Designing a nanobody against the paired helices of a DUF2007 domain-containing protein

The surface covered here is formed by two helical stretches of the target, a DUF2007 domain-containing protein from an Acidobacteriota bacterium. One stretch contributes Ala19, Glu20, Glu22, Val23, Leu24, Ala26, Leu27 and Ser30; the other contributes Ala69, Arg70, Glu72, Ala73, Ile74 and Ala76. Small and greasy residues make up much of this surface, with charged Glu20, Glu22, Arg70 and Glu72 among them.

Target sequence: MQHDTLVPVFTAGDLSANAEAEVLKALLESAGIPAIIRHTPPTFQRPGGVSLLVLSGDQSDAEELIRDAREEAIEAD

The binder is a nanobody, numbered sequentially along the chain shown.

Starting binder sequence: QVQLVETGGGLVQAGGSLRLSCAASGNPSRFLFTGWFRQAPGKQRELVAAIFVRGNIVYADSVKGRFTISRDNTKGSVYLQMNSLKPEDTAVYYCAAQEIGRDGSSNIYWGRGTQVTVSS

Predicted starting complex, target first:
């Protein structure tokens, strides 16, 4: 569909969290899911943040991949 | 709590090689990833390579084919073999690991960094 939108699959409320976003972007891209990182600068009403965005058609697969990776880290403990 | 210690940095001529090591203490089995970031003067810290708990590996495009990340699961150590080094690879290299708590919390631990300088 030509009307896919970008949706977040990871957000952090601090621009210093960019490292996690970069790793997750690389993970998604290694699985064939294009992703971009968007920075939201701070305003007087809202702290800045980092979002990792995918096309809406990829949202479910991206979220599953991230969730599965996190669950494996917990279970390996 | 986790401590990460990098070794292996130094001065090398372009075209040379270095091998970085990262030793982790604490609970090594709880990391979503362990990997390497780098920061050149005046630039943002950027991902170089990471290895996930299940063993899949990711690289920045700028280092693919030249750098190799590996892990010794028994020691909890992570290595970065850097070949065909270029002056653009000059940076402080940081080991990083992301811990995931059972409550969904996450923390990234960083080493102090090791300087890599590639001269012409």
């Amino acid at each position: 569909m030509q009307h896919d939108t970008l949706v977040p699959v990871f957000t952090a409320g601090d621009l210093s969290a960019n490292a996690e976003a970069e790793v997750l972007k690389a993970l998604l891209e290694s699985a064939g899911i294009p992703a971009i990182i968007r920075h939201t600068p701070p305003t007087f009403q809202r702290p800045g943040g980092v979002s990792l965005l995918v096309l809406s058609g990829d949202q479910s697969d991206a979220e599953e991949l991230i969730r599965d990776a996190r669950e494996e880290a917990i279970e390996a403990d | 709590q986790v401590q990460l210690v990098e070794t292996g940095g130094g001065l090398v001529q372009a075209g040379g090689s270095l091998r970085l090591s990262c030793a982790a203490s604490g609970n090594p089995s709880r990391f979503l990833f362990t990997g390497w970031f780098r920061q050149a003067p005046g630039k943002q810290r950027e991902l170089v390579a990471a290895i996930f708990v299940r063993g899949n590996i990711v690289y920045a495009d700028s280092v693919k084919g030249r750098f190799t990340i590996s892990r010794d699961n028994t020691k909890g150590s992570v290595y970065l073999q850097m070949n065909s080094l270029k002056p653009e690879d000059t940076a402080v290299y940081y080991c990083a690991a992301q811990e995931i708590g059972r409550d969904g919390s996450s923390n990234i631990y960083w080493g102090r960094g090791t300087q890599v300088t590639v001269s012409s």

In the starting model, binder Phe33 (CDR1) and Phe52 (CDR2) meet target Val23, and Phe52 also reaches Leu27. Binder Leu32 (CDR1) lies against Ala69 and Arg70, while Val53 and Arg54 (CDR2) meet Glu72, Arg54 through a salt bridge. In CDR3, Gln98 hydrogen-bonds to Glu20 and Ile100 touches Ile74. The framework adds Leu47, whose backbone hydrogen-bonds to Glu22. All structures and binding effects described here are computed, not measured in an experiment.

Step 1. The substitution is Glu99→Trp, in CDR3. The predicted effect is neutral, and the running best remains the starting design. Glu99 has no steady contact with the target, and neither does Trp99. A charged side chain gives way to a large aromatic one, but the new bulk finds no partner in the model, which probably explains why so little changes.

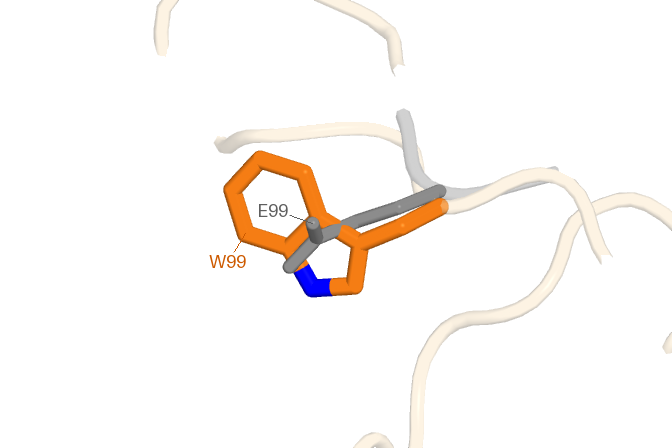
Close-up of Glu99→Trp, with the old side chain gray, the new one orange and target residues in blue where present; here none is close enough to be drawn. In every panel, a dashed line is a polar contact in that particular model; some don't hold up in repeat predictions, and the text doesn't count them.

Step 2. Leu32→Tyr, in CDR1, is a better predicted binder than the starting design and becomes the running best. Leu32 rests on target Ala69 and Arg70. Tyr32 keeps Arg70, adds contacts with Glu20 and Ala73, and hydrogen-bonds to Glu20. The likely advantage is a side chain that is both aromatic and polar, suited to a spot where charged and small residues meet. Binder Gln98 loses its own hydrogen bond to Glu20 but still touches it.

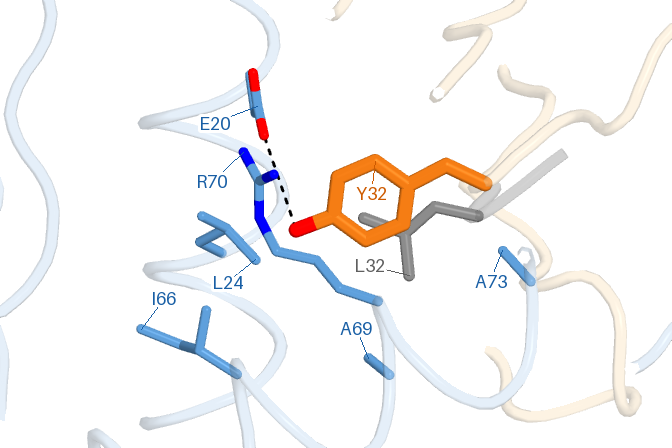
Close-up of Leu32→Tyr, with target Glu20, Leu24, Ile66, Ala69, Arg70 and Ala73.

Step 3. Two substitutions come together: Phe33→Arg in CDR1 and Val58→Trp in CDR2. The modelled interface deteriorates badly, so the Tyr32 design stays the running best. Phe33 had been against Glu20 and Val23, and Val58 against Ala26 and Leu27. Neither replacement is placed reliably by the model, so their new contacts cannot be read. Charge at one position and extra bulk at the other may both hurt, and the pair cannot be separated.

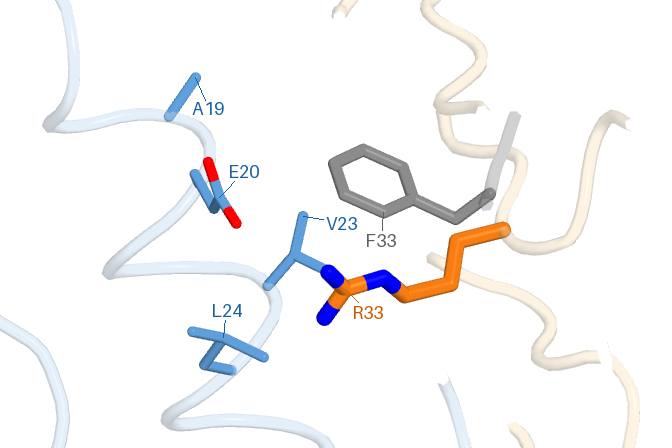
Close-up of Phe33→Arg, with target Ala19, Glu20, Val23 and Leu24.

Step 4. With Gln98→Tyr, in CDR3, the prediction is essentially unchanged, and the substitution is not carried forward. Gln98 touches Glu20; Tyr98 does the same and adds a hydrogen bond to it. Elsewhere, framework Phe37 loses Val23, and binder Asp61 comes near target Glu29, which carries the same charge. These small losses may offset the added hydrogen bond.

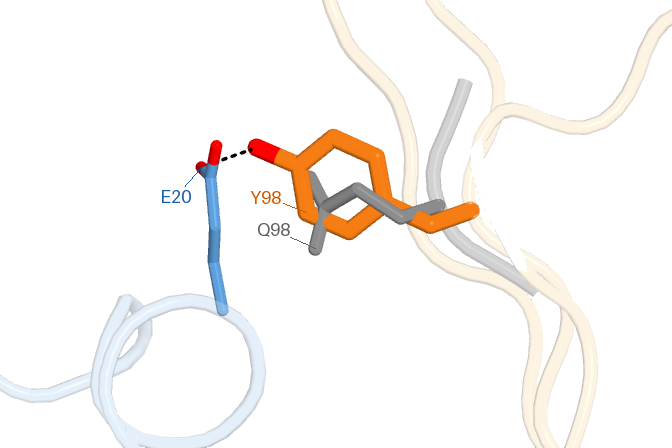
Close-up of Gln98→Tyr, with target Glu20.

Step 5. Phe31→Tyr, in CDR1, leaves the predicted binding about where it was, and the running best stands. Phe31 only grazes target Ala73, and Tyr31 has no steady contact at all. With so little at stake in either version, an added hydroxyl probably has nothing to act on.

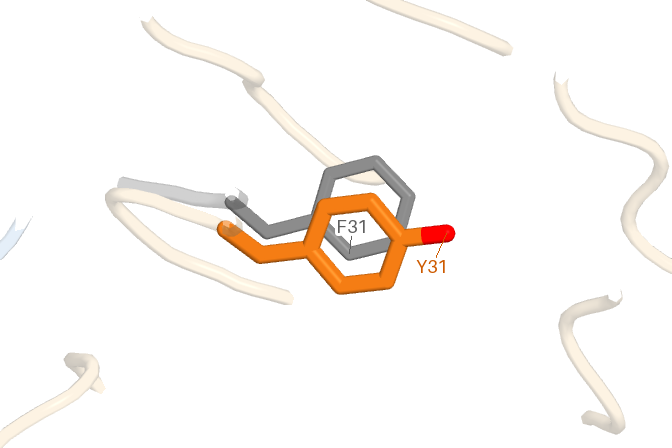
Close-up of Phe31→Tyr, with no target residue close enough to be drawn.

Step 6. Gly101→Tyr, in CDR3, improves the modelled interface and joins Tyr32 in the running best. The direct contacts say little about why: Gly101 and Tyr101 alike make only marginal contact with Ile74. Nearby, Gln98 regains its hydrogen bond to Glu20, while Phe37 loses Val23 and Asp61 again sits near like-charged Glu29. The regained hydrogen bond may help, but the contacts do not settle the matter.

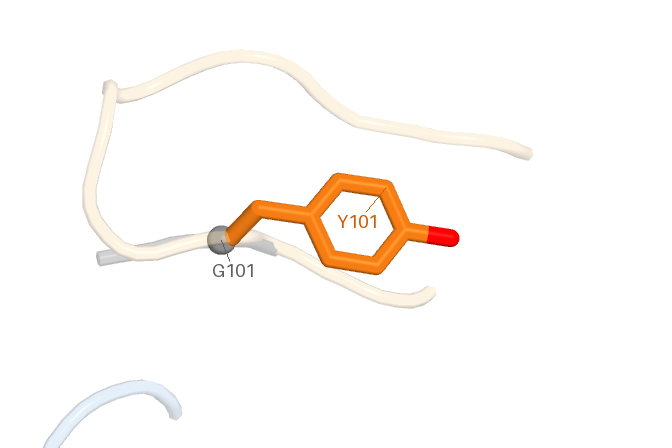
Close-up of Gly101→Tyr, with no target residue close enough to be drawn.

Step 7. The substitution Val53→Lys, in CDR2, makes no clear difference to the prediction, so Val53 is retained. Val53 lies against Glu72 and Ala73. Lys53 keeps Ala73 and reaches Ala76, but gives up Glu72 and forms no salt bridge with it. The new positive charge therefore seems to go unused, with one contact traded for another.

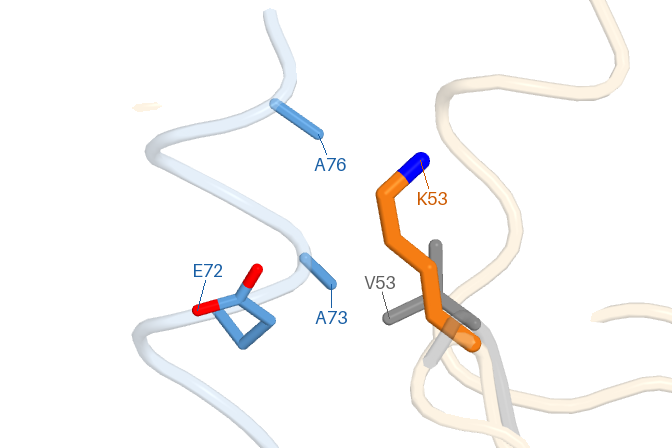
Close-up of Val53→Lys, with target Glu72, Ala73 and Ala76.

Step 8. Phe52→Leu, in CDR2, ranks level with the running best, which does not change. Phe52 covers Val23, Leu27 and Ala69; the smaller Leu52 holds the first two and drops Ala69. Gly104 also loses a backbone hydrogen bond to Arg70, while Phe33 gains Ala19 and Asn56 gains Leu27. Leucine's remaining greasy contacts, with those gains, plausibly balance the losses.

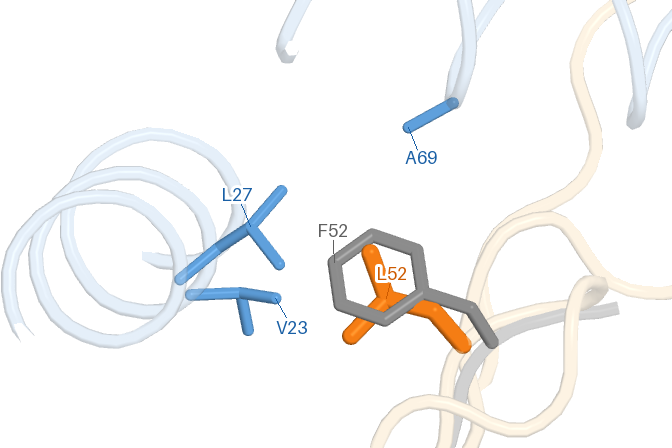
Close-up of Phe52→Leu, with target Val23, Leu27 and Ala69.

Step 9. Phe33→Ile, in CDR1, is a far poorer predicted binder and is set aside. Phe33 touches Glu20 and Val23, whereas Ile33 keeps only Val23. The change is also felt beyond this position: Arg54 exchanges its salt bridge with Glu72 for a hydrogen bond to the backbone of Asp68, and Gly104 loses its backbone hydrogen bond to Arg70. Isoleucine is greasy but not aromatic, so greasiness alone appears insufficient here.

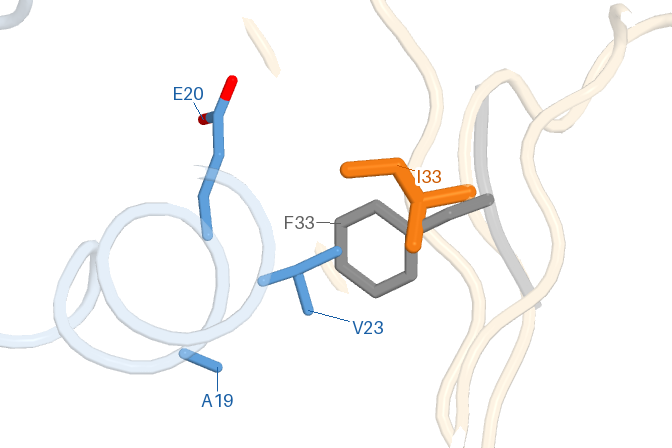
Close-up of Phe33→Ile, with target Ala19, Glu20 and Val23.

Step 10. Ile57→Thr in CDR2 and Ile100→Leu in CDR3 are made together. The predicted effect is positive, and both are carried forward alongside Tyr32 and Tyr101. Residue 57 has no steady target contact before or after. Ile100 touches Arg70 and Ile74, and Leu100 adds Ala73. That extra greasy contact is a plausible contributor, but the two substitutions were not tried apart, so neither can claim the gain.

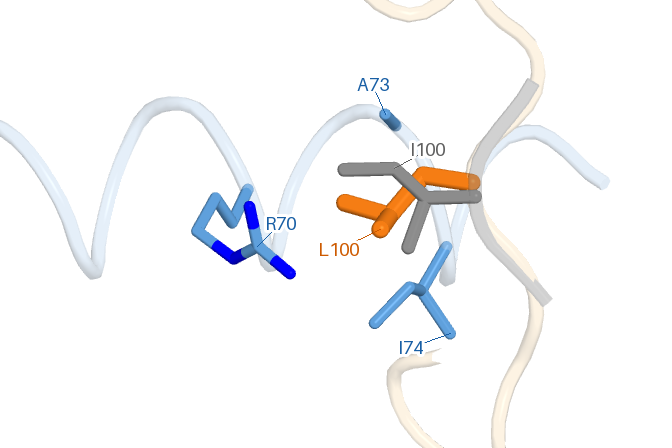
Close-up of Ile100→Leu, with target Arg70, Ala73 and Ile74.

Step 11. Tyr32→Ile in CDR1 is paired with Leu100→Val in CDR3. This pair is a poorer predicted binder, and the running best holds. Tyr32 had touched Glu20, Ala69, Arg70 and Ala73 and hydrogen-bonded to Glu20; Ile32 retains only Ala69 and Arg70. Val100 loses Ala73. The missing polar group at 32 is a likely part of the cost, though the smaller side chain at 100 may share it.

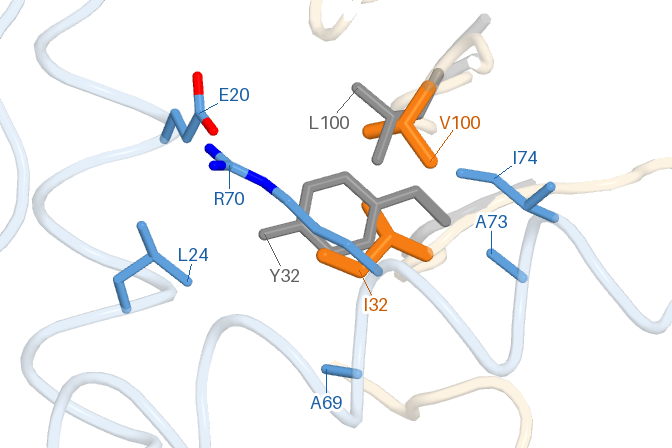
Close-up of Tyr32→Ile and Leu100→Val, with target Glu20, Leu24, Ala69, Arg70, Ala73 and Ile74.

Step 12. Under Phe33→Met, in CDR1, the modelled interface deteriorates sharply, and Phe33 stays. Met33 still meets Val23 but no longer touches Glu20, and neighboring Tyr32 loses Ala69. Methionine is greasy and fairly long, so the missing feature is plausibly the aromatic ring.

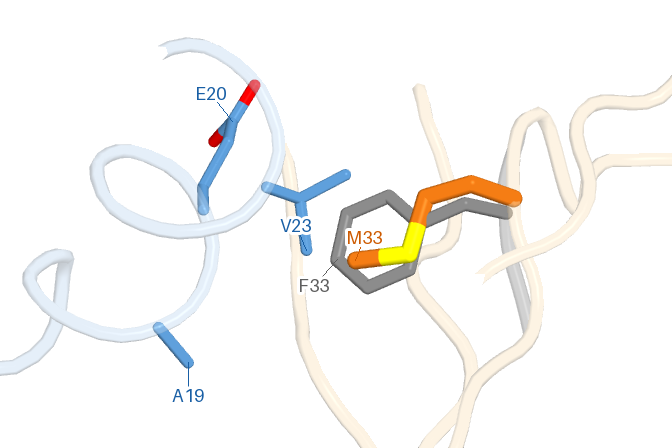
Close-up of Phe33→Met, with target Ala19, Glu20 and Val23.

Step 13. Phe33→Tyr in CDR1 and Gln98→Leu in CDR3 are tested as a pair. The predicted effect is strongly negative, and neither is kept. Tyr33 holds Val23 but loses Glu20. Leu98 still touches Glu20 without the hydrogen bond, and Tyr32 loses both its hydrogen bond to and its contact with that residue. Much of the polar contact with Glu20 is therefore gone, a likely cost that cannot be assigned to one substitution.

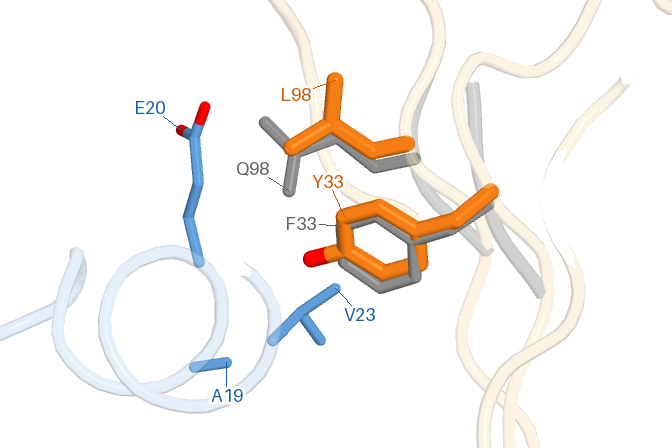
Close-up of Phe33→Tyr and Gln98→Leu, with target Ala19, Glu20 and Val23.

Step 14. Phe33→Asn, in CDR1, ranks below the running best, plainly but not drastically. Asn33 keeps Val23 and loses Glu20; Tyr32 gives up Ala69, and Arg102 gives up Ile74. A small polar side chain is probably a weak substitute for an aromatic one beside Val23. Why the predicted loss is milder than with isoleucine or methionine is not evident from the contacts.

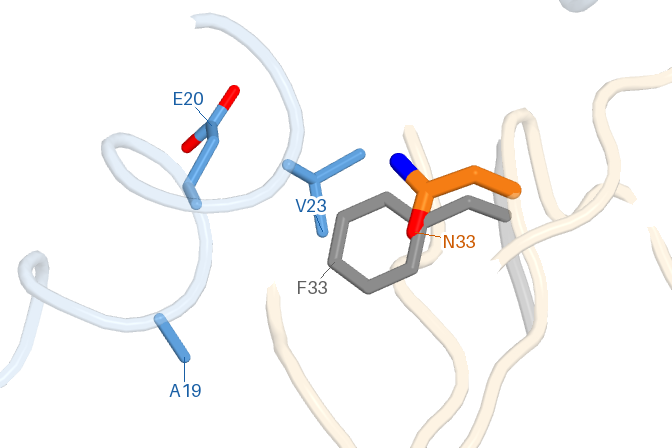
Close-up of Phe33→Asn, with target Ala19, Glu20 and Val23.

Step 15. Tyr32→Arg in CDR1 is combined with Tyr101→Leu in CDR3, and the result is a poorer predicted binder. The running best is unchanged. Arg32 forms a salt bridge with Glu20 and hydrogen-bonds to the backbone of Ile66, but it also sits near like-charged Arg70 and loses Ala69. Leu101 lacks even Tyr101's marginal contact with Ile74. Repulsion from Arg70 may undercut the new salt bridge, although Leu101 could also contribute.

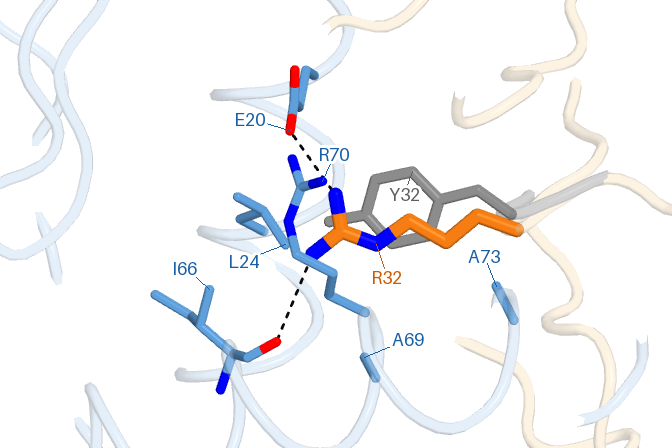
Close-up of Tyr32→Arg, with target Glu20, Leu24, Ile66, Ala69, Arg70 and Ala73.

Step 16. Val53→Met and Tyr59→Met, both in CDR2, leave the prediction roughly level, and neither is adopted. Met53 keeps Glu72 and Ala73 and adds Ala76, while Met59 loses Tyr59's faint contact with Ala26. The longer greasy side chain at 53 finds one more small neighbor, apparently without a net benefit from the pair.

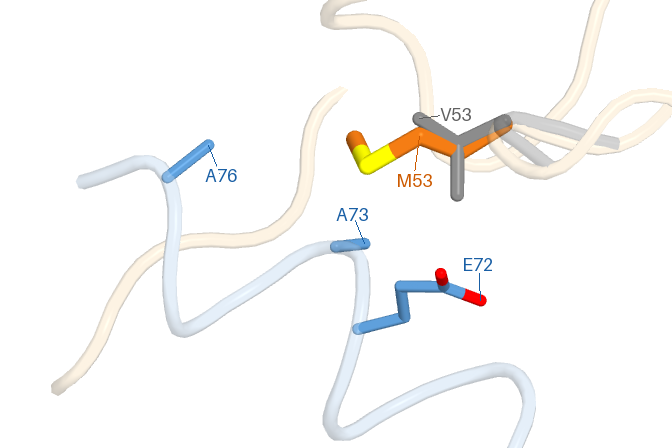
Close-up of Val53→Met, with target Glu72, Ala73 and Ala76.

Step 17. Phe33→Glu in CDR1 and Tyr59→Trp in CDR2 together give a far poorer predicted binder. Glu33 retains Val23 but loses Glu20, and Trp59 has no steady contact. Tyr32 gains a hydrogen bond to Arg70 yet drops Ala69 and Ala73. Placing a negative charge near target Glu20 is a probable liability, though the pairing leaves its share uncertain.

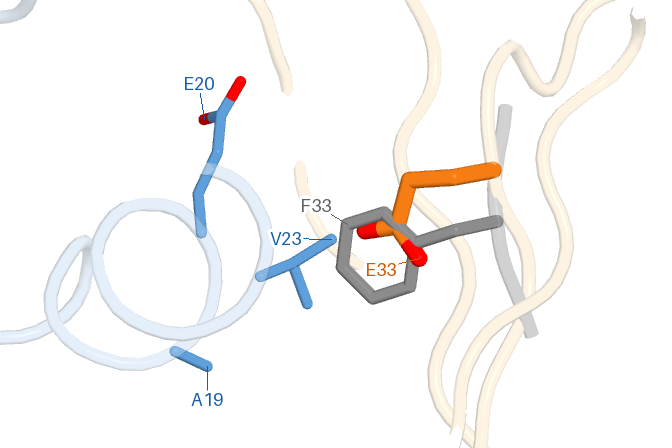
Close-up of Phe33→Glu, with target Ala19, Glu20 and Val23.

Step 18. Phe52→His, in CDR2, has a negative predicted effect and is not carried forward. His52 keeps Ala69 and hydrogen-bonds to its backbone, but loses Val23 and Leu27. Arg54 also loses its salt bridge with Glu72. A more polar ring seems a poor exchange for greasy contact with Val23 and Leu27.

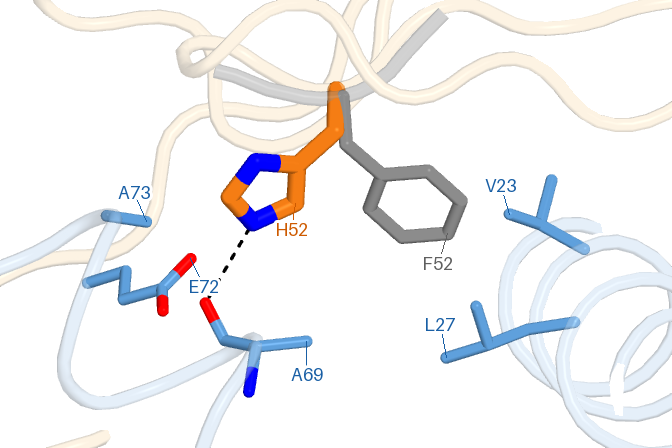
Close-up of Phe52→His, with target Val23, Leu27, Ala69, Glu72 and Ala73.

The overall best is the design from step 10, carrying Leu32→Tyr, Ile57→Thr, Ile100→Leu and Gly101→Tyr. It is predicted to bind far better than the starting design, and its interface is modelled with confidence.

Final binder sequence: QVQLVETGGGLVQAGGSLRLSCAASGNPSRFYFTGWFRQAPGKQRELVAAIFVRGNTVYADSVKGRFTISRDNTKGSVYLQMNSLKPEDTAVYYCAAQELYRDGSSNIYWGRGTQVTVSS

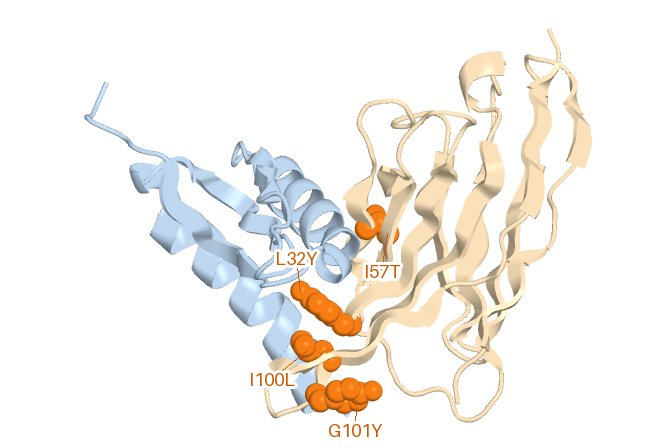
The whole final complex, with the target pale blue, the binder pale orange and the side chains that differ from the start shown as orange spheres.

What this target wants from a binder, as far as the predictions show, is a greasy center with polar contacts placed around it. Position 33 is the most sensitive one tested: they favor keeping Phe against Val23 and Glu20, since every replacement ranks lower, although Arg, Tyr and Glu were each tried with a second substitution. At 52, Phe or Leu is favored over His, in line with a need for greasy contact with Val23 and Leu27.

Position 32 favors Tyr, which can reach Glu20, Arg70 and the nearby alanines. Leu ranks lower there on its own, while Ile and Arg rank lower only in combinations. Position 98 accepts Gln or Tyr, both able to hydrogen-bond to Glu20; Leu is doubtful, having been tested only beside a change at 33. Position 53 tolerates Val, Lys and probably Met. Tyr101 is favored over Gly for reasons the contacts leave unclear, and Leu100 is reasonable but unproven apart from Thr57. The predictions advise against disturbing Phe33, giving up greasy contact at 52, or expecting a new charge to pay for itself merely because an opposite charge is near.